Student: A lysine sits in a loop between helices of my target, a four helix bundle protein from Cytophagaceae. How does an antibody Fv fit around it?

The target is: MKKKERKVEDLLVWQQAISVTNAIYLHFNSLQDFGFRNQIQRAAVSVSNNIAEGFYRKSDREFKRFLTIALGSMGELKSMLILAVHLKYISGTLQSILTDQLNQIGKMINSLINYLGREIERSK

The starting Fv is: VH: QVQLQQSGAELVKPGASVKISCKASGYTFTSYIMNWVKQRPGKGLEWIGQIWPVNDYVNYNGKFKGKATLTADKSSSTAYMQFSSLTSEDSAVYFCARLNGQTSGSLAYWGQGTTLTVSS VL: DIQMTQTTSSLSASLGDRVSISCRASQDINDELNWYQQKPDGTVKLLIHYASKLQSGVPSRFSGSGFGTDYSLTITNLEQEDIATYFCQQDFSAPVTFGAGTKLEIK

A model of the two together, with the target as the first chain:
Amino acid sequence: MKKKERKVEDLLVWQQAISVTNAIYLHFNSLQDFGFRNQIQRAAVSVSNNIAEGFYRKSDREFKRFLTIALGSMGELKSMLILAVHLKYISGTLQSILTDQLNQIGKMINSLINYLGREIERSK
Amino acid sequence: QVQLQQSGAELVKPGASVKISCKASGYTFTSYIMNWVKQRPGKGLEWIGQIWPVNDYVNYNGKFKGKATLTADKSSSTAYMQFSSLTSEDSAVYFCARLNGQTSGSLAYWGQGTTLTVSS
Amino acid sequence: DIQMTQTTSSLSASLGDRVSISCRASQDINDELNWYQQKPDGTVKLLIHYASKLQSGVPSRFSGSGFGTDYSLTITNLEQEDIATYFCQQDFSAPVTFGAGTKLEIK
């Protein structure tokens, strides 16, 4: 049996993070509030980037740490989506669908964190 | 000129499946969310759900989850809605509708409607 | 789910009249209220978005107003082509919901 080299692009949670980031760019690219646009787009990219950086670390402990950082970036992103509705930058239904997608990603990240926690304990 | 051309009327038996199409033209298909709306005769409008063609993510009205399946084919600029386990309550006119803009939730462009009749 | 209520199911008016159609949301919808016209042949057209913004290509005799939970569509100088059913719709929270419609007839 041949072991395949692992790549982050094979990881479903990373694929989903890229997908929601594409959606953020699509819906905010024309926003004239450049400060807001840059910040929300940076928060979106930070989710997938932290997943990828953690994935290529040498230990499960480091991967778990970067996944926790990715959850923080998701919190920032959700907060900015709510604010965007209040500022009338996006519709409430767009905020709802993006938040639902982010919540699914969060569940996947938490599942992976729990798995890595069990693997860290097993290797003691 | 944004145009949404829907497939023709369908007459089907209870328990069957059907797939309704909505072909888009006059704009970049992947840049706008597509919506589907149900209207029974003499009734109001019910939102079925919406699909992002850029990433195929779907947000369903819970009432239609498990009943309707929304998909998109980027290569043909066509959105699809498939029903399963049809009943007489699914007899209606179905519209596809595109958002007014990339940040708006208003439905600026509507297809002509597809009449679905479920008859024993 | 946010319920949209149009208490008047039908409305009869004369050519040249001014009419108003009311719509109430079950909660504050932050002006995310849209108005649609459905002609007798079934075609649907967006008239007003964000409570008061006139859609491009819609005659200025159509206007929208309101805030919070209470909204209205006003048609001035009523014309024959305005025979239709008018729906309000909120897009503040999923699921998207519509009012039951108000049928406008010319007497």

Tutor: Numbering sequentially along each chain, that is target Lys88, which forms a salt bridge with light Asp31. The light chain follows this loop, while the heavy chain mostly meets the neighbouring helices. Every structure and outcome here is computed, with no lab measurement behind it.

Student: Does heavy p.Ser31Ala + heavy p.Ile33Tyr + light p.Tyr50Gly gain or lose predicted affinity?

Tutor: Neither, so the starting design remains the running best. The larger heavy Tyr33 reaches target His27, but light Gly50 gives up a faint touch on the loop, and heavy Gln50 and Tyr57 leave target Ile97. Gains and losses may cancel.

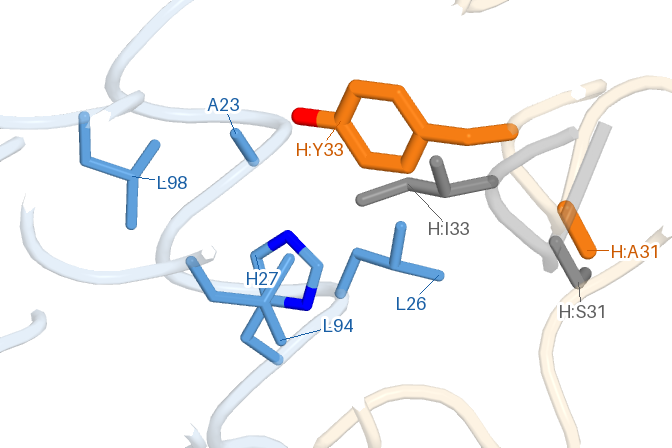
Heavy p.Ile33Tyr + p.Ser31Ala near target Leu26, His27 and Leu94, with old side chains gray, new ones orange and target residues blue. Each close-up shows one of several predicted models, with close polar atoms joined by dashes; a bond that most other predictions lack is treated as absent in the text.

Student: Weaker or stronger with heavy p.Thr103Ile + p.Ser104Arg + p.Gly105Asn?

Tutor: Far weaker, by prediction. Heavy Thr103 normally rests on target Ile90 and makes a backbone hydrogen bond with target Ser91. This candidate has no reliable placement, so crowding from the larger side chains is only a guess.

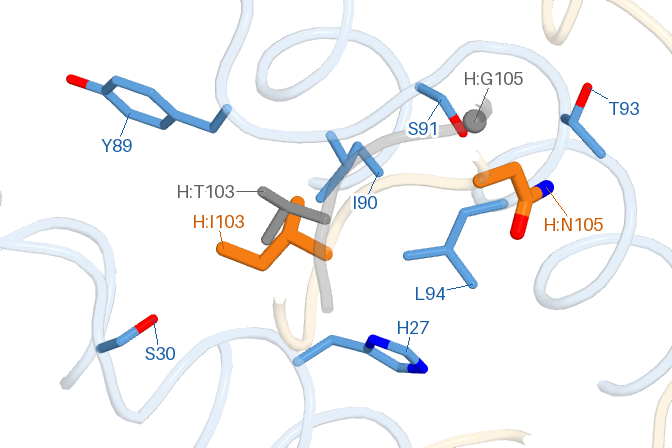
Heavy p.Thr103Ile + p.Gly105Asn near target Ile90, Ser91 and Thr93.

Student: Is the Fv expected to bind worse after heavy p.Trp52Leu?

Tutor: No, it is predicted to bind better and becomes the running best. Tryptophan presses on target Ala23, Ile97 and Leu98, whereas leucine only grazes Ala23 and Ile97. Perhaps the smaller hydrophobic side chain lets its neighbours settle: heavy Tyr57 now hydrogen-bonds to target Asp100.

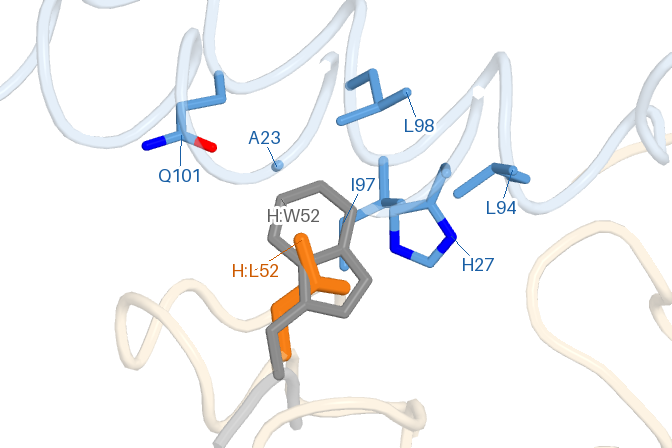
Heavy p.Trp52Leu near target Ala23, Ile97 and Leu98.

Student: Does heavy p.Ser31Asp + heavy p.Asn55Lys + light p.Ser93Asn improve recognition?

Tutor: No, predicted recognition worsens greatly. Heavy Asn55's amide hydrogen-bonds to target Ser19 and Gln101, while lysine merely lies against Ser19. Heavy Asp31 puts a charge against hydrophobic target Leu26, and light Asn93 has no stable contact. Any of these could contribute.

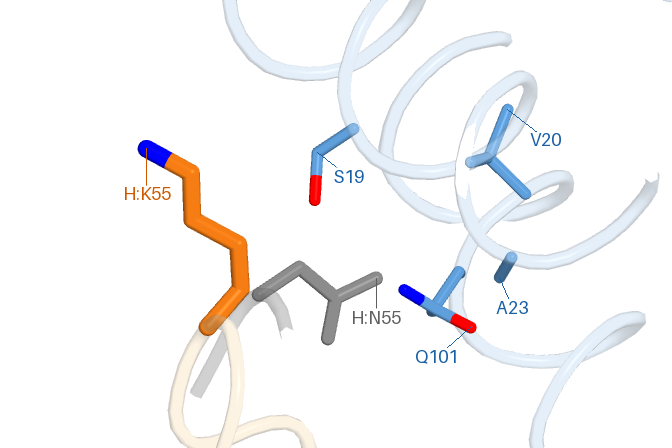
Heavy p.Asn55Lys near target Ser19 and Gln101.

Student: Does heavy p.Ile33Val + heavy p.Tyr57Phe + light p.Asp91Ser gain or lose affinity?

Tutor: It gains predicted affinity, and all three substitutions carry forward. Heavy Phe57 keeps the ring against target Ile97, Asp100 and Gln101. The hydroxyl's bond to Asp100 goes, but heavy Asn59 supplies one. Heavy Val33 eases off target His27, and light Ser91 keeps the backbone bonds to target Gly92 and Thr93. The credit cannot be divided.

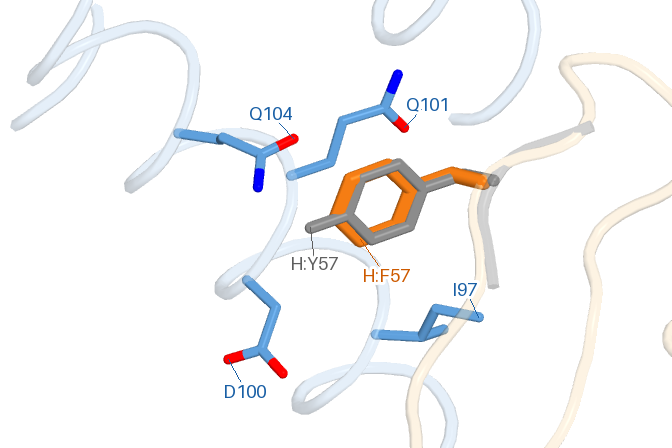
Heavy p.Tyr57Phe near target Ile97, Asp100 and Gln101.

Student: Weaker or stronger with light p.Asn30Trp?

Tutor: The prediction is much weaker. Asparagine hydrogen-bonds to the backbone of target Val85, while tryptophan leans on target His86 instead. A bulky ring seems a poor trade for that small polar anchor.

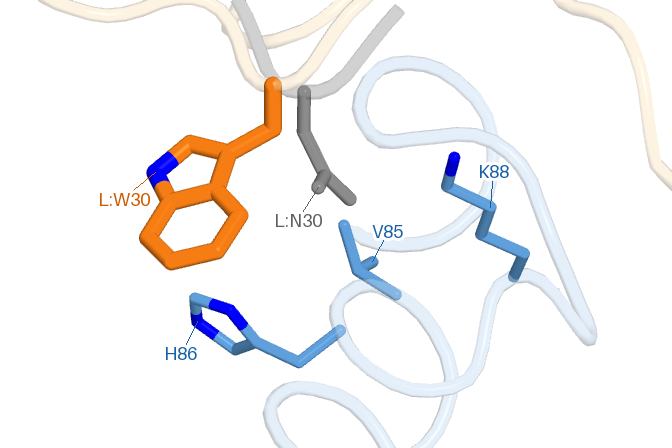
Light p.Asn30Trp near target Val85, His86 and Lys88.

Student: Is binding worse after heavy p.Ser31Thr + p.Val54Ala?

Tutor: No, it is modelled as about the same, and neither is kept. Heavy Thr31 sits more firmly on target Leu26, while heavy Ala54 loses valine's contact with target Ala23 and Leu26, possibly an even exchange.

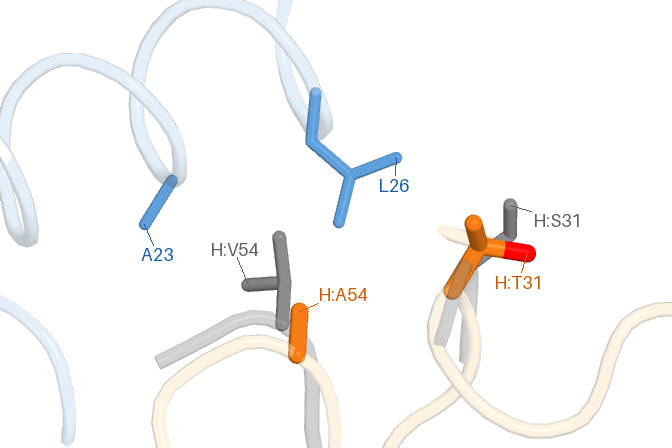
Heavy p.Val54Ala + p.Ser31Thr near target Ala23 and Leu26.

Student: Does heavy p.Gln50Met improve recognition?

Tutor: No, computed recognition is essentially unaffected, so glutamine stays. Both side chains lie against target Ile97. Methionine replaces a hydrogen bond to target Thr93's backbone with packing on that residue, which apparently serves about as well.

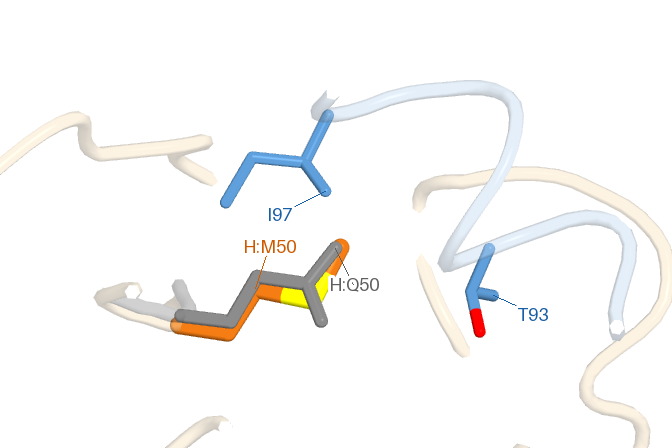
Heavy p.Gln50Met near target Thr93 and Ile97.

Student: Does light p.Asn30Thr + p.Asp31Trp + p.Ser91Gly gain or lose affinity?

Tutor: It loses a great deal of predicted affinity. Light Thr30 drops the bond to target Val85, light Trp31 meets target Lys88 without a salt bridge, and light Gly91 holds target Thr93 but releases Gly92. Losing these polar links together is a plausible cause.

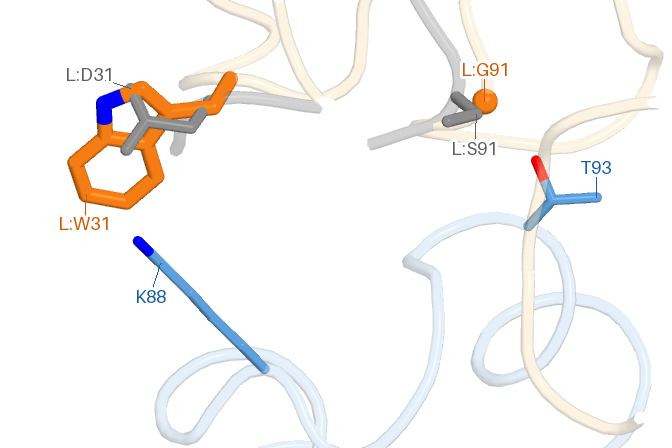
Light p.Ser91Gly + p.Asp31Trp near target Lys88 and Thr93.

Student: Weaker or stronger with heavy p.Leu52Val + p.Phe57Tyr?

Tutor: Weaker, as modelled. The shorter heavy Val52 leaves target Ile97 and only brushes target Leu26. Heavy Tyr57 keeps target Ile97 and Gln101, but both it and heavy Asn59 lose target Asp100. Either substitution could be responsible.

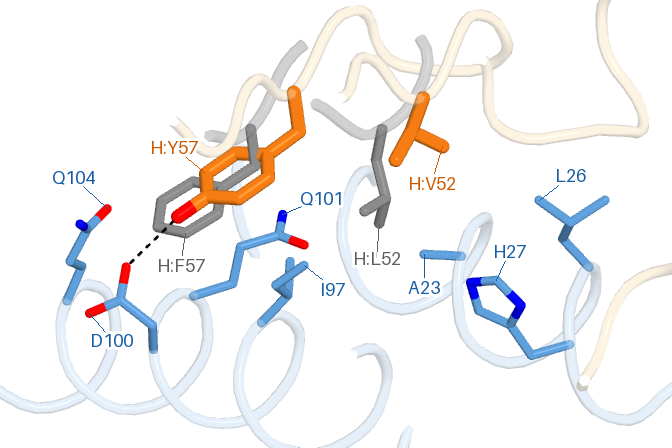
Heavy p.Phe57Tyr + p.Leu52Val near target Leu26, Ile97, Asp100 and Gln101.

Student: Is binding worse after light p.Glu32Tyr + p.Ala94Leu + p.Val96Ala?

Tutor: Yes, it is predicted to be far worse. Light Tyr32 spreads over the loop and bonds to the backbone of target Val85 and Ile90, but glutamate's bond to target Gly92 disappears, as does light Asn30's to Val85. Light Leu94 settles on target Thr93 and Ser96 as light Ala96 withdraws from Thr93. The added contact apparently cannot replace the original fit.

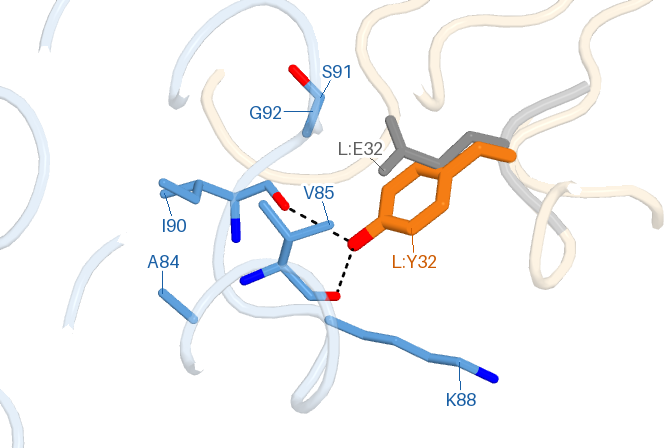
Light p.Glu32Tyr near target Val85, Lys88, Ile90, Ser91 and Gly92.

Student: Does heavy p.Leu52Trp improve recognition?

Tutor: No, predicted recognition worsens. Tryptophan regains target Ala23 and Leu98, but heavy Val54 leaves target Ala23 and Leu26, and heavy Asn55 loses target Ser19's backbone. This fits the idea that the large ring displaces its neighbours.

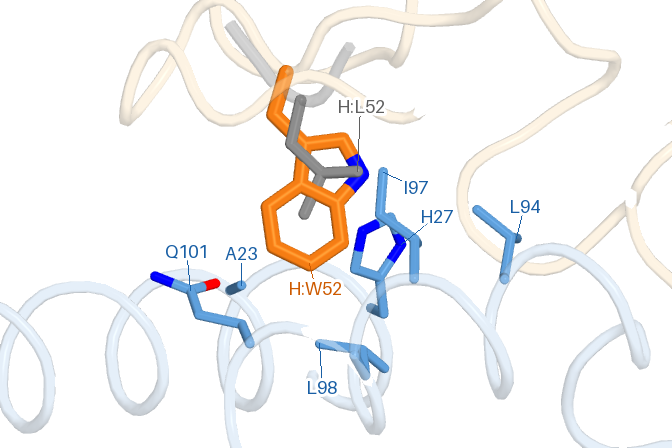
Heavy p.Leu52Trp near target Ala23, Ile97 and Leu98.

Student: Does heavy p.Ile51Val + light p.Ser91Tyr gain or lose affinity?

Tutor: It loses predicted affinity sharply, and no dependable complex emerges. Heavy Ile51 hardly reaches target Ile97, whereas light Ser91 lies backbone to backbone with target Gly92 and Thr93. Tyrosine may not fit there, though that is conjecture.

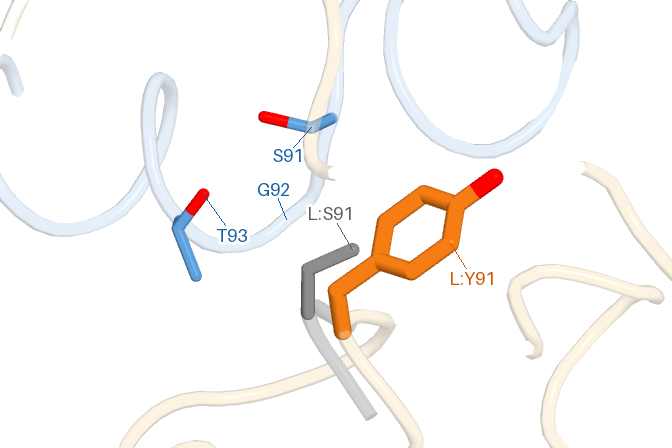
Light p.Ser91Tyr near target Ser91, Gly92 and Thr93.

Student: Weaker or stronger with heavy p.Ser31Leu + p.Asn100Leu?

Tutor: Stronger, by prediction, and both are kept. Heavy Leu31 makes hydrophobic contact with target Leu26, which serine only skims. Heavy Leu52 joins it, and heavy Phe57 reaches target Ser19 and Val20. Heavy position 100 has no lasting target contact before or after, so the contacts leave its share unexplained.

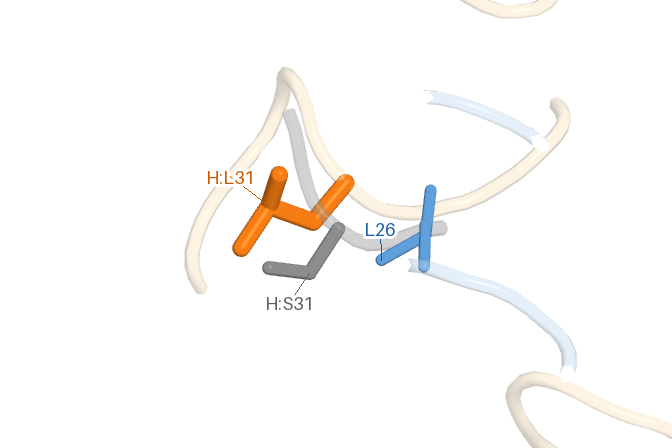
Heavy p.Ser31Leu near target Leu26.

Student: Which design is best overall?

Tutor: That last candidate, predicted to bind far better than the start. It carries heavy p.Ser31Leu + p.Ile33Val + p.Trp52Leu + p.Tyr57Phe + p.Asn100Leu and light p.Asp91Ser.

Its sequence is: VH: QVQLQQSGAELVKPGASVKISCKASGYTFTLYVMNWVKQRPGKGLEWIGQILPVNDFVNYNGKFKGKATLTADKSSSTAYMQFSSLTSEDSAVYFCARLLGQTSGSLAYWGQGTTLTVSS VL: DIQMTQTTSSLSASLGDRVSISCRASQDINDELNWYQQKPDGTVKLLIHYASKLQSGVPSRFSGSGFGTDYSLTITNLEQEDIATYFCQQSFSAPVTFGAGTKLEIK

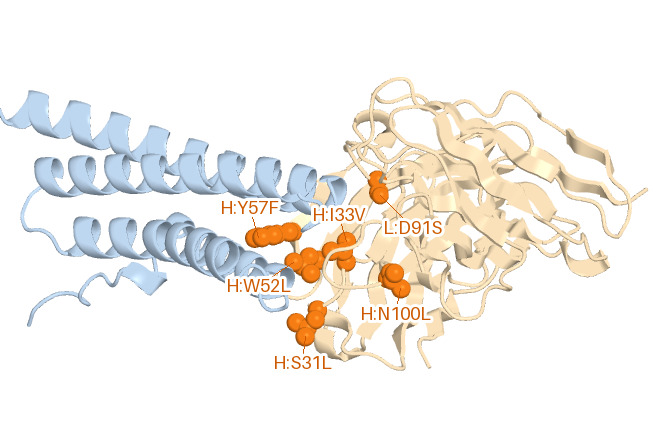
The final complex, with the target pale blue, the Fv pale orange and side chains that differ from the start as orange spheres.

Student: So what does this target want from a binder?

Tutor: On the helices, the predictions favor moderately sized hydrophobic side chains: leucines at heavy 31 and 52 against target Leu26, and phenylalanine at heavy 57 over target Val20, Ala23 and Ile97. Heavy Asn55 and Asn59 add hydrogen bonds around them, and heavy 50 accepts glutamine or methionine.

Along the loop, they favor keeping the polar fit: light Asn30 to target Val85's backbone, light Asp31 to target Lys88, light Glu32 to target Gly92, and backbone pairing through light Ser91 and heavy Thr103.

They disfavor tryptophan at heavy 52 or light 30, the clearest lessons because each is tested alone. Candidates with aromatic rings at light 31, 32 or 91, lysine at heavy 55, or larger residues across heavy 103 to 105 also fare poorly, though always with several substitutions at once.